# Shaping a nanobody against PqqD

The target is coenzyme PQQ synthesis protein D (PqqD) from Bacteroidota, and the binder is a 121-residue nanobody.

Target sequence: MKIREEFKVREMAGEHVIVMPGRGGAADMTRIVSLNPSSMYLWEKLRGREFTAADAALLLTERYEVDADTARKDAGRWIASLAECGIVEE

Starting design: EVQLVESGGRLVRTGGSLRLSCAASGRTSGVFKTGWFRQAPGKEREVVAAIYLRSGRTWHADFVKGRFTISRDNAKNTVYLQMNSLKPEDTAVYYCAAFERVGPNIENLYWGQGTQVTVSS

Numbering is sequential along each chain rather than by an antibody scheme, and residues are the binder's unless marked as the target's. The starting design lays its CDR3 loop along a target strand, with Asn105, Glu107 and Leu109 forming backbone hydrogen bonds to target Ser34, Ile32 and Thr30, respectively. Phe37, Val47 and Trp59 cover target Met12 to Gly14, Tyr52 hydrogen-bonds to target Glu15, and Trp111 rests on target Met29.

Every structure and effect on binding here comes from computation, not experiment. Each round modifies the best design so far, called the reference.

## Round 1: Position 108

Applied to the starting design, asparagine 108 to aspartate is predicted to favor binding. Asn108 hydrogen-bonds to target Arg31, whereas Asp108 forms salt bridges with target Arg23 and Arg31. The likely benefit is a complementary charge with almost no change in shape. This variant becomes the reference.

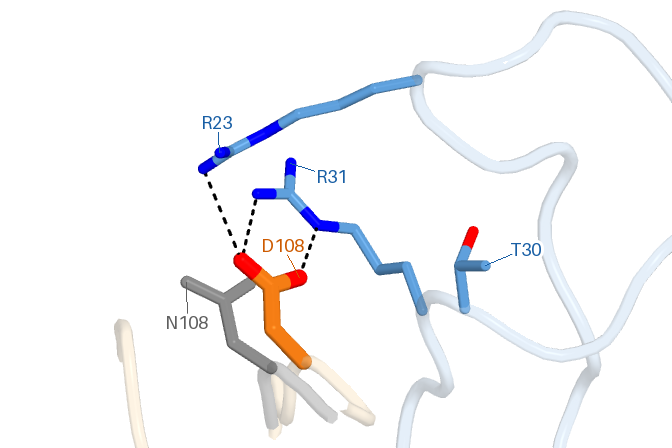
Asparagine 108 (gray) to aspartate (orange), with target Arg23, Thr30 and Arg31 in blue. Here and below, any dashes link polar atoms that lie close in one sampled model; the text goes by what most predictions agree on, which may be fewer bonds.

## Round 2: Positions 32, 105 and 107

The variant combining phenylalanine 32 to tyrosine, asparagine 105 to glycine and glutamate 107 to valine ranks above the reference for predicted binding. Tyr32 gains a hydrogen bond to target Glu15, and Val107 removes a negative charge near that same residue while still packing on target Ile32. The backbone pairing survives, and Pro104 and Ile106 gain contacts with the target helix around Ser81. Relief of repulsion plausibly helps, though no change can be credited alone. All three carry forward.

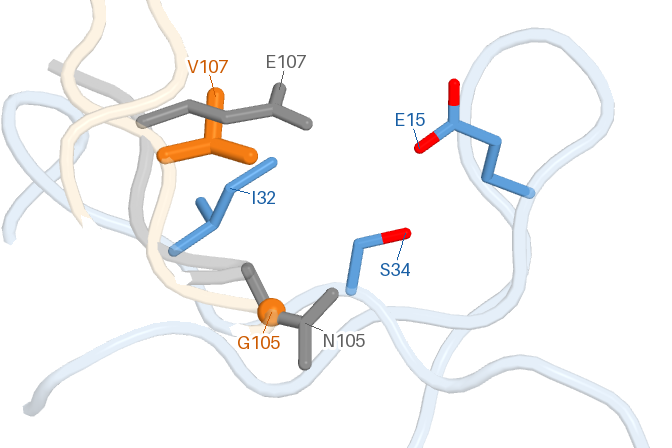
Glutamate 107 to valine and asparagine 105 to glycine, with target Glu15, Ile32 and Ser34.

## Round 3: Positions 33, 105 and 107

For lysine 33 to alanine, glycine 105 to asparagine and valine 107 to alanine, the computed binding outlook is negative. Ala33 gives up lysine's salt bridge to target Glu15 and its hydrogen bond to the backbone of target Ala13. The new helix contacts also vanish, and a salt bridge gained between Glu44 and target Arg10 apparently cannot compensate. The reference stands.

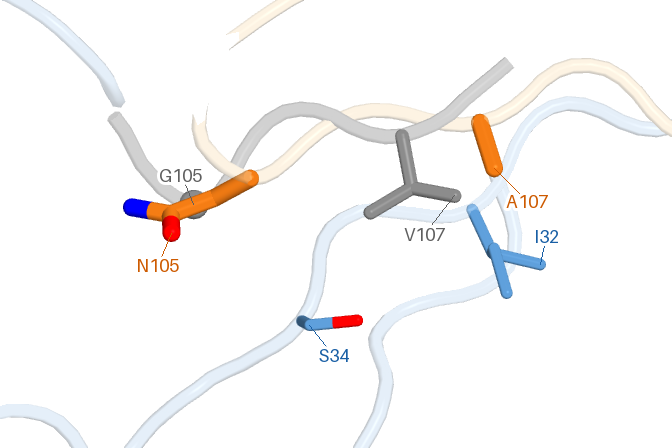
Valine 107 to alanine and glycine 105 to asparagine, with target Ile32 and Ser34.

## Round 4: Positions 54 and 107

Applied together, arginine 54 to serine and valine 107 to alanine are predicted to disfavor binding strongly. Neither residue at 54 holds a lasting target contact. Ala107 still meets target Ile32, but Pro104 loses target Ser81 and Ile106 loses target Glu84, as in round 3. Valine's bulk may help position the loop, although the contacts do not explain why this drop is larger.

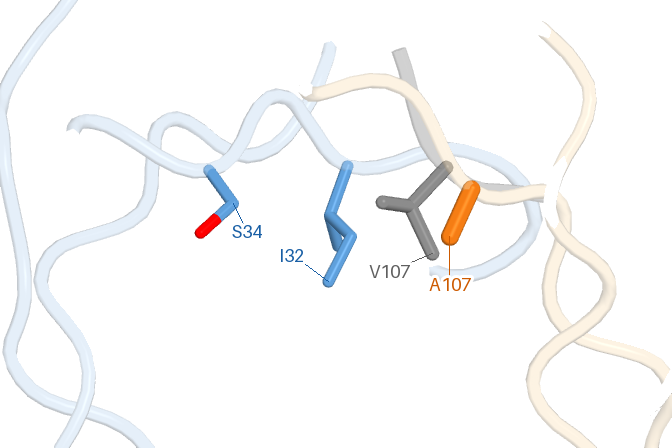
Valine 107 to alanine, with target Ile32 and Ser34.

## Round 5: Position 30

The glycine 30 to asparagine variant ranks about level with the reference for predicted binding. This CDR1 position makes no persistent target contact in either form, which fits the result. Glycine stays.

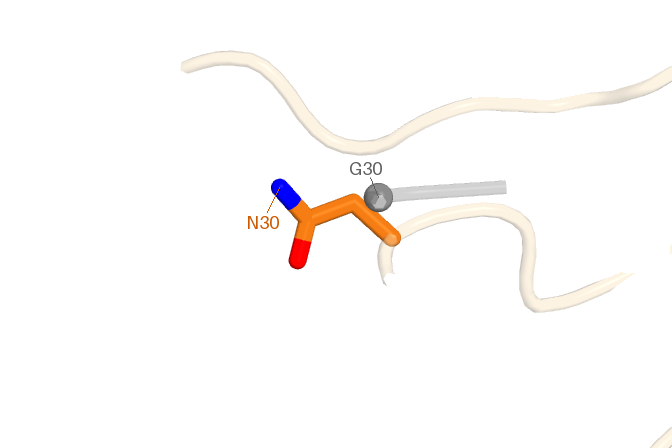
Glycine 30 to asparagine, with no target residue near enough to draw.

## Round 6: Position 109

For leucine 109 to glutamine, the computed binding outlook is strongly negative. Leu109 lies against target Thr30 and Ile32, and a polar amide probably suits that spot poorly. The variant cannot be placed reliably on the target, so its contacts are unknown, and it is dropped.

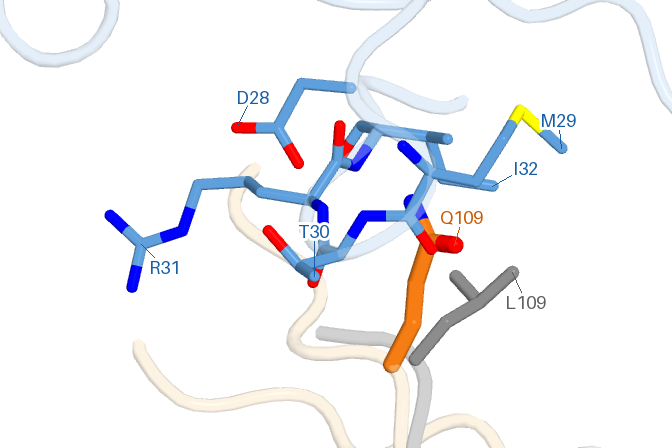
Leucine 109 to glutamine, overlaid on the reference pose, with target Met29, Thr30 and Ile32.

## Round 7: Position 106

Applied to the reference, isoleucine 106 to arginine is expected to disfavor binding. Ile106 nestles among target Arg31, Ser81, Glu84 and Cys85. Arg106 forms a salt bridge with target Glu84 but keeps only the packing on target Cys85, while Asp108 loses its bridge to target Arg31. A new ion pair seems to cost more here than it brings.

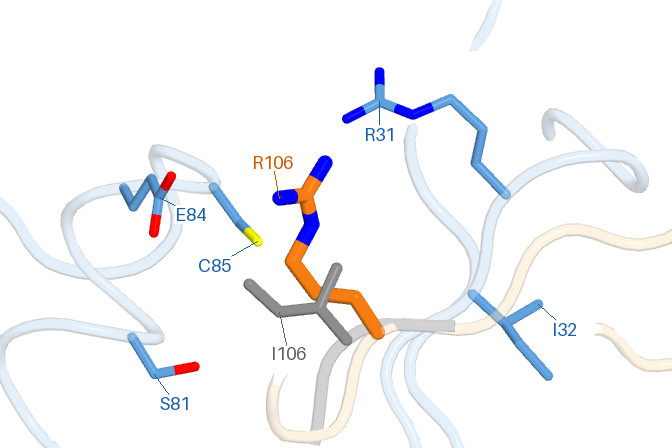
Isoleucine 106 to arginine, with target Arg31, Ser81, Glu84 and Cys85.

## Round 8: Position 99

The phenylalanine 99 to methionine variant roughly ties with the reference for modelled binding. Phenylalanine's packing on target Ile32 disappears, while Leu109 gains contact with target Arg31. The ring's contact therefore looks dispensable, but the reference keeps Phe99.

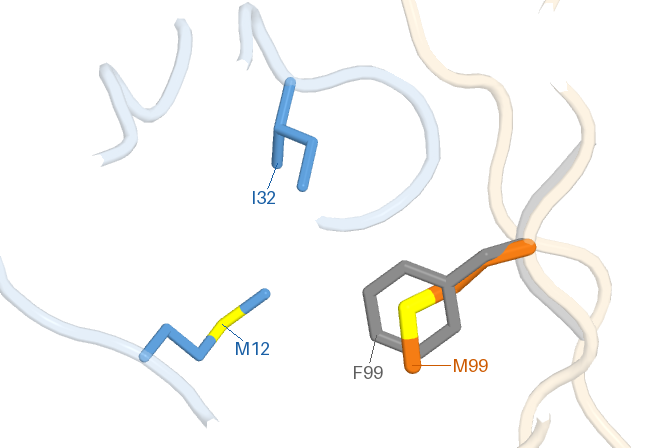
Phenylalanine 99 to methionine, with target Met12 and Ile32.

## Round 9: Positions 107 and 108

For valine 107 to methionine with aspartate 108 to glutamate, the predicted binding outlook is strongly negative. Met107 reaches target Ser34 as well as Ile32, but Glu108 rests on target Arg31 without the salt bridge. Phe99 and Ile106 also lose packing. The longer side chains may crowd the strand, though their effects cannot be separated here.

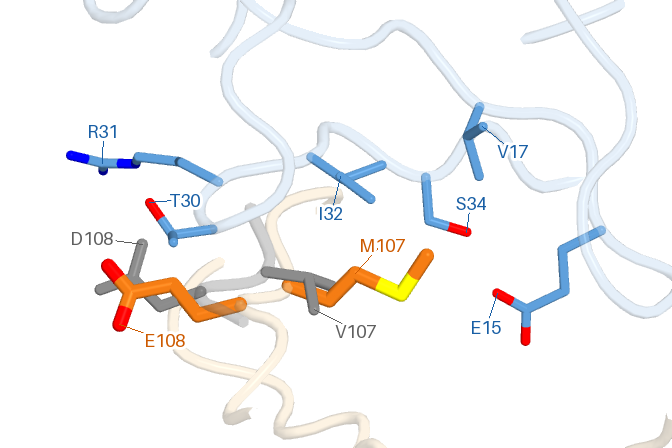
Valine 107 to methionine and aspartate 108 to glutamate, with target Arg31, Ile32 and Ser34.

## Round 10: Positions 100 and 105

Applied together, glutamate 100 to glycine and glycine 105 to leucine are predicted to favor binding. Leu105 keeps the backbone bond to target Ser34 and adds packing on target Val33, Trp78 and Ser81. Tyr32 gains packing on target Glu15, while Pro104 loses target Ser81 and Leu109 loses target Ile32.

Filling a largely hydrophobic site between strand and helix is the likeliest explanation. Position 100 has no stable target contact either way, but could contribute through loop shape. Both changes enter the reference.

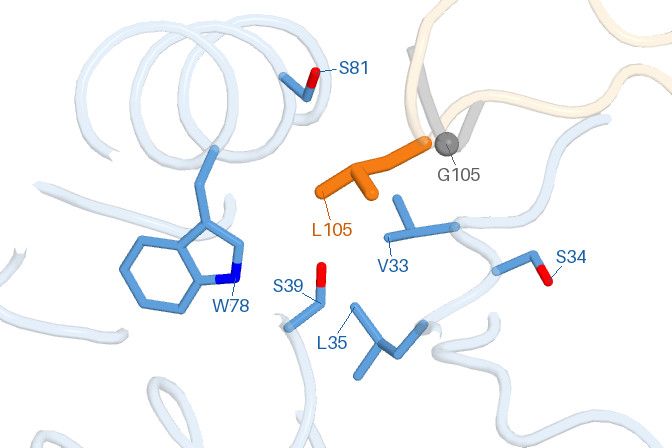
Glycine 105 to leucine, with target Val33, Ser34, Trp78 and Ser81.

## Round 11: Positions 32, 105 and 109

The variant with tyrosine 32 to phenylalanine, leucine 105 to aspartate and leucine 109 to lysine ranks far below the reference for predicted binding. It removes the hydroxyl that suits target Glu15 and puts charges where both leucines pack. Burying charge is usually costly, but there is no dependable model of this complex to confirm that cause.

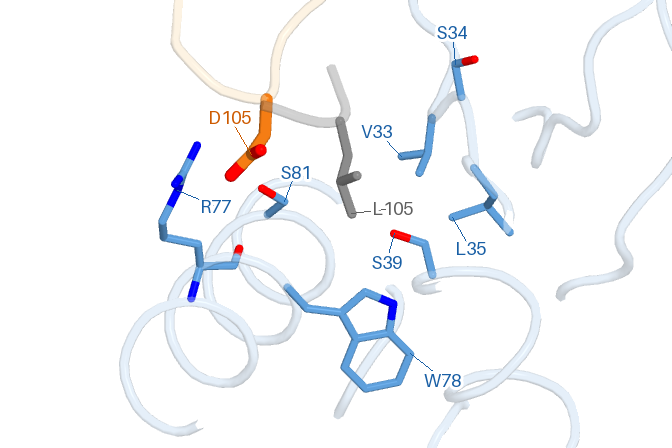
Leucine 105 to aspartate, overlaid on the reference pose, with target Val33, Trp78 and Ser81.

## Round 12: Positions 33 and 109

For lysine 33 to leucine with leucine 109 to asparagine, the computed binding outlook is strongly negative. The variant's placement is uncertain, so only the old contacts offer clues. Leu33 cannot make the salt bridge to target Glu15, and polar Asn109 is probably a poor substitute against target Met29 and Thr30.

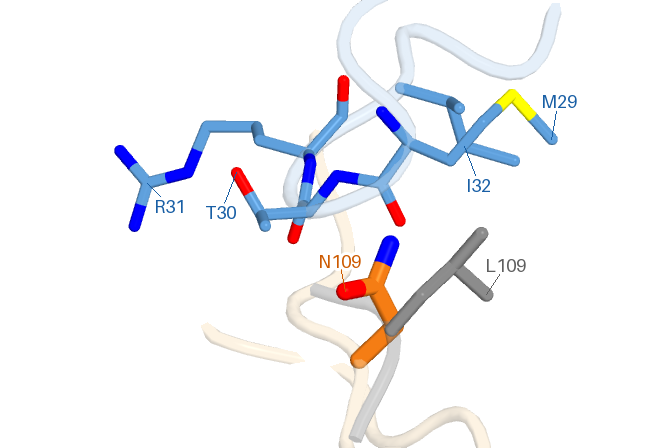
Leucine 109 to asparagine, overlaid on the reference pose, with target Met29 and Thr30.

## Round 13: Positions 102 and 107

Applied to the reference, valine 102 to glutamine and valine 107 to aspartate are expected to disfavor binding strongly. No trustworthy arrangement of the complex emerges. Val102 only grazes target Arg31, so suspicion falls on Asp107, which would set a charge against hydrophobic target Ile32 and near acidic target Glu15.

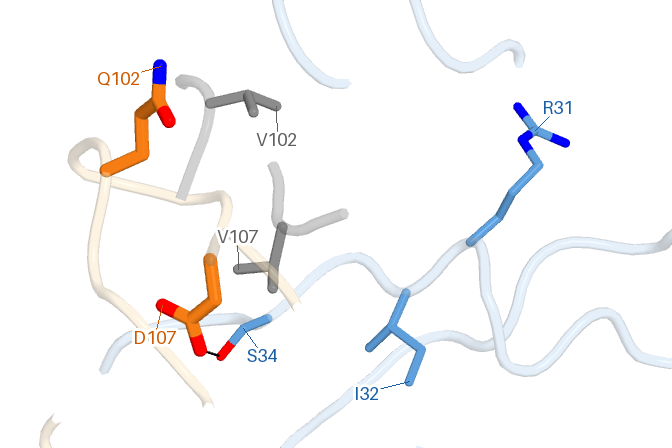
Valine 107 to aspartate and valine 102 to glutamine, with target Arg31, Ile32 and Ser34.

## Round 14: Position 99

The phenylalanine 99 to leucine variant ranks far below the reference for modelled binding. Leu99 contacts target Glu15 instead of Ile32, Trp59 loses target Gly14, and Ile106 loses target Ser81 and Glu84. Methionine gives up target Ile32 without penalty in an earlier reference, so that loss alone is an unlikely cause. Leucine's branched shape may instead shift how the binder sits.

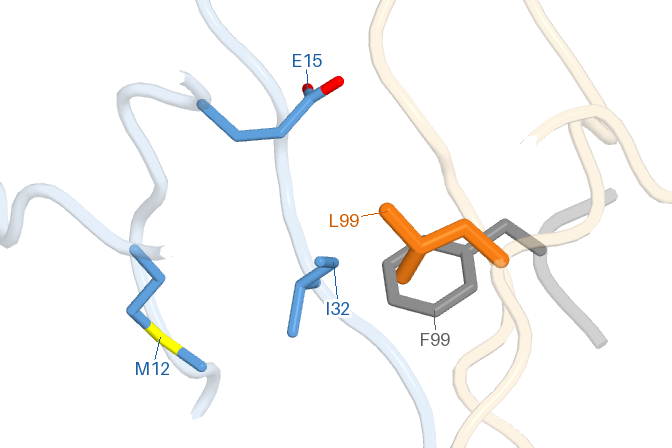
Phenylalanine 99 to leucine, with target Met12, Glu15 and Ile32.

## Round 15: Positions 104 and 106

For proline 104 to arginine with isoleucine 106 to lysine, the predicted binding outlook is negative. Where proline only brushes the helix, Arg104 presses against the like-charged target Arg77. Lys106 retains only target Cys85, Leu105 loses target Trp78, and Asp108 loses its bridge to target Arg31. Together with round 7, this suggests that a long, positive side chain at 106 disturbs the neighboring salt bridge.

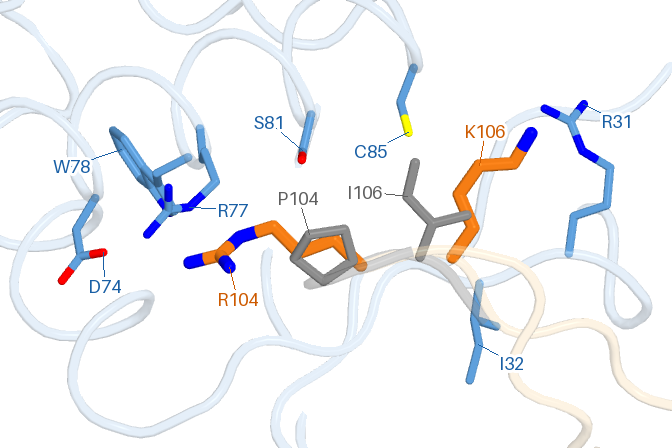
Isoleucine 106 to lysine and proline 104 to arginine, with target Arg31, Arg77 and Cys85.

## Round 16: Positions 32 and 105

Applied together, tyrosine 32 to arginine and leucine 105 to histidine are predicted to disfavor binding strongly. Arginine might in principle take over tyrosine's contact with target Glu15, while histidine's polar ring may fit poorly by target Val33 and Trp78. With no reliable binding geometry, neither idea can be checked.

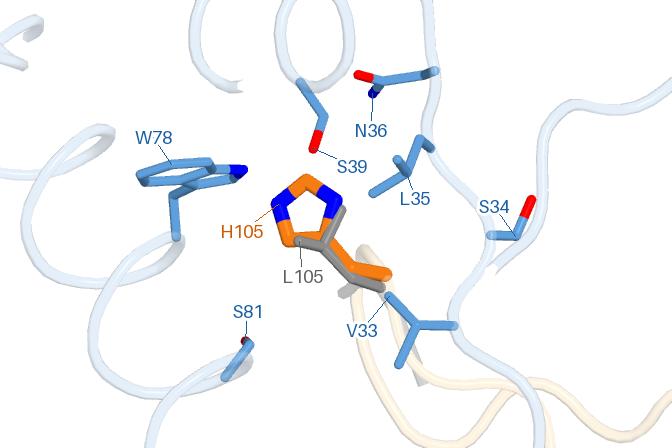
Leucine 105 to histidine, overlaid on the reference pose, with target Val33, Trp78 and Ser81.

## Round 17: Position 108

The aspartate 108 to glutamate variant ranks below the reference for predicted binding. The salt bridge gives way to glancing contact with target Thr30 and Arg31, and Leu105 and Ile106 lose some helix packing. Since the charge is unchanged, the extra methylene group probably spoils the geometry.

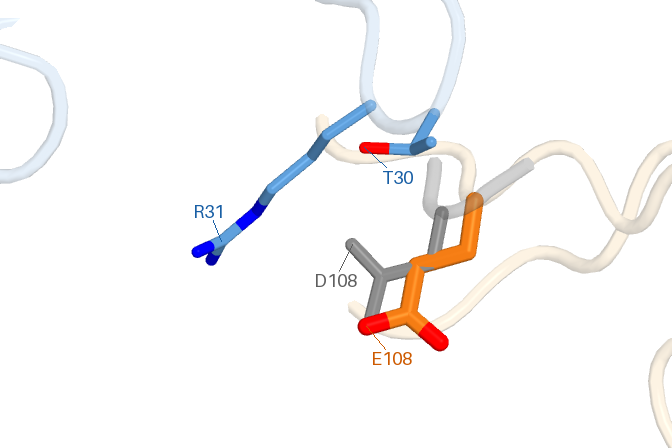
Aspartate 108 to glutamate, with target Thr30 and Arg31.

## Round 18: Position 105

For leucine 105 to isoleucine, the computed binding outlook is negative. Ile105 keeps target Val33 and Ser81 but trades target Trp78 for Leu82, and Ile106 loses target Ser81 and Glu84. These side chains are isomers, so the site appears to select for shape as well as hydrophobicity.

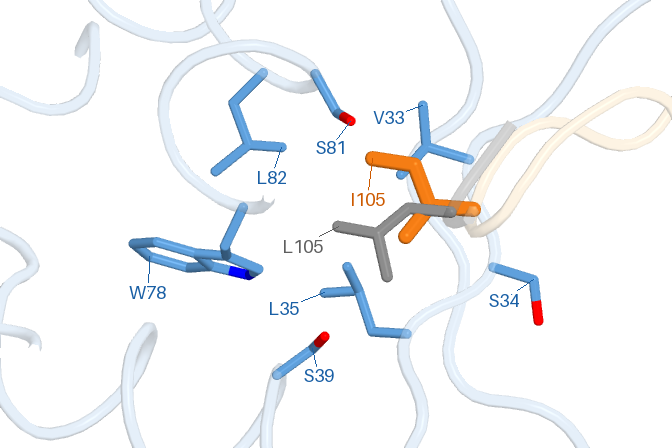
Leucine 105 to isoleucine, with target Val33, Trp78, Ser81 and Leu82.

## Round 19: Positions 99 and 105

Applied to the reference, phenylalanine 99 to leucine and leucine 105 to tryptophan are expected to disfavor binding strongly. The modelled complex is too uncertain to read. Tryptophan may be too large for leucine's place beside target Trp78, but Leu99 alone causes a large drop, so tryptophan's share is unknown. Neither change is kept.

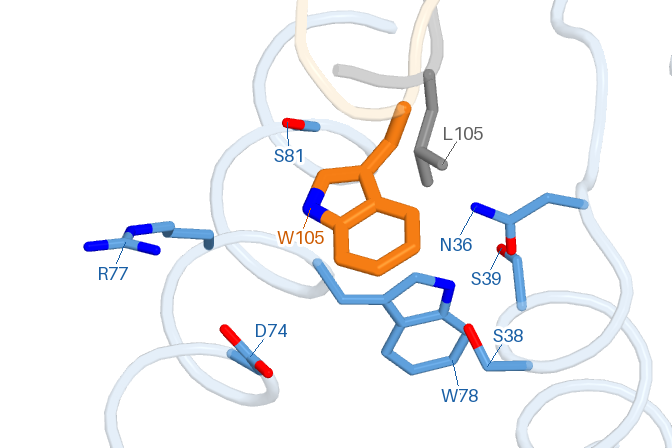
Leucine 105 to tryptophan, overlaid on the reference pose, with target Ser39, Trp78 and Ser81.

## The final design and what PqqD wants

The best design comes from round 10 and ranks far above the start for predicted binding, with a confidently modelled interface. It differs from the start by Tyr32, Gly100, Leu105, Val107 and Asp108.

Final design: EVQLVESGGRLVRTGGSLRLSCAASGRTSGVYKTGWFRQAPGKEREVVAAIYLRSGRTWHADFVKGRFTISRDNAKNTVYLQMNSLKPEDTAVYYCAAFGRVGPLIVDLYWGQGTQVTVSS

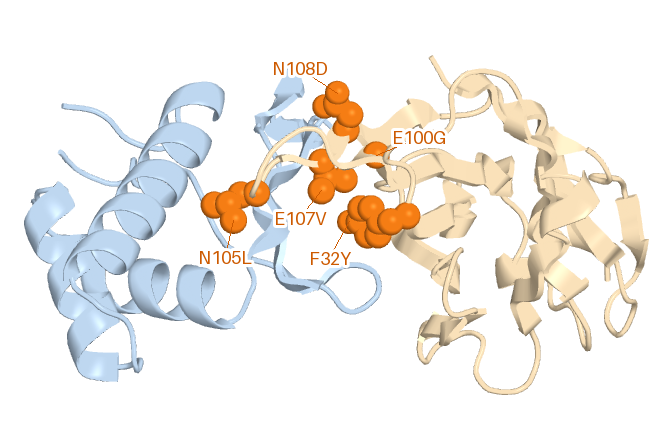
The final complex, with the target pale blue, the binder pale orange and side chains that differ from the start as orange spheres.

The predictions favor a CDR3 that pairs its backbone with target Thr30, Ile32 and Ser34 and presents closely fitted side chains. They prefer leucine at 105 against target Val33 and Trp78, isoleucine at 106 against the helix, valine at 107 on target Ile32, aspartate at 108 for target Arg31, and leucine at 109 by target Met29 and Thr30. Around target Glu15, the favored design offers hydrogen-bond donors and positive charge through Tyr32, Lys33 and Tyr52. Phe37, Val47, Trp59 and Trp111 supply further packing, though no round tests them.

The predictions argue against polar or charged replacements for the hydrophobic residues at 105, 106, 107 and 109, and against removing Lys33, although much of that evidence comes from combined changes. They also discourage seemingly conservative swaps: leucine at 99, isoleucine at 105 and glutamate at 108 each lower predicted binding, which suggests that this target needs the right length and branching as well as the right chemistry.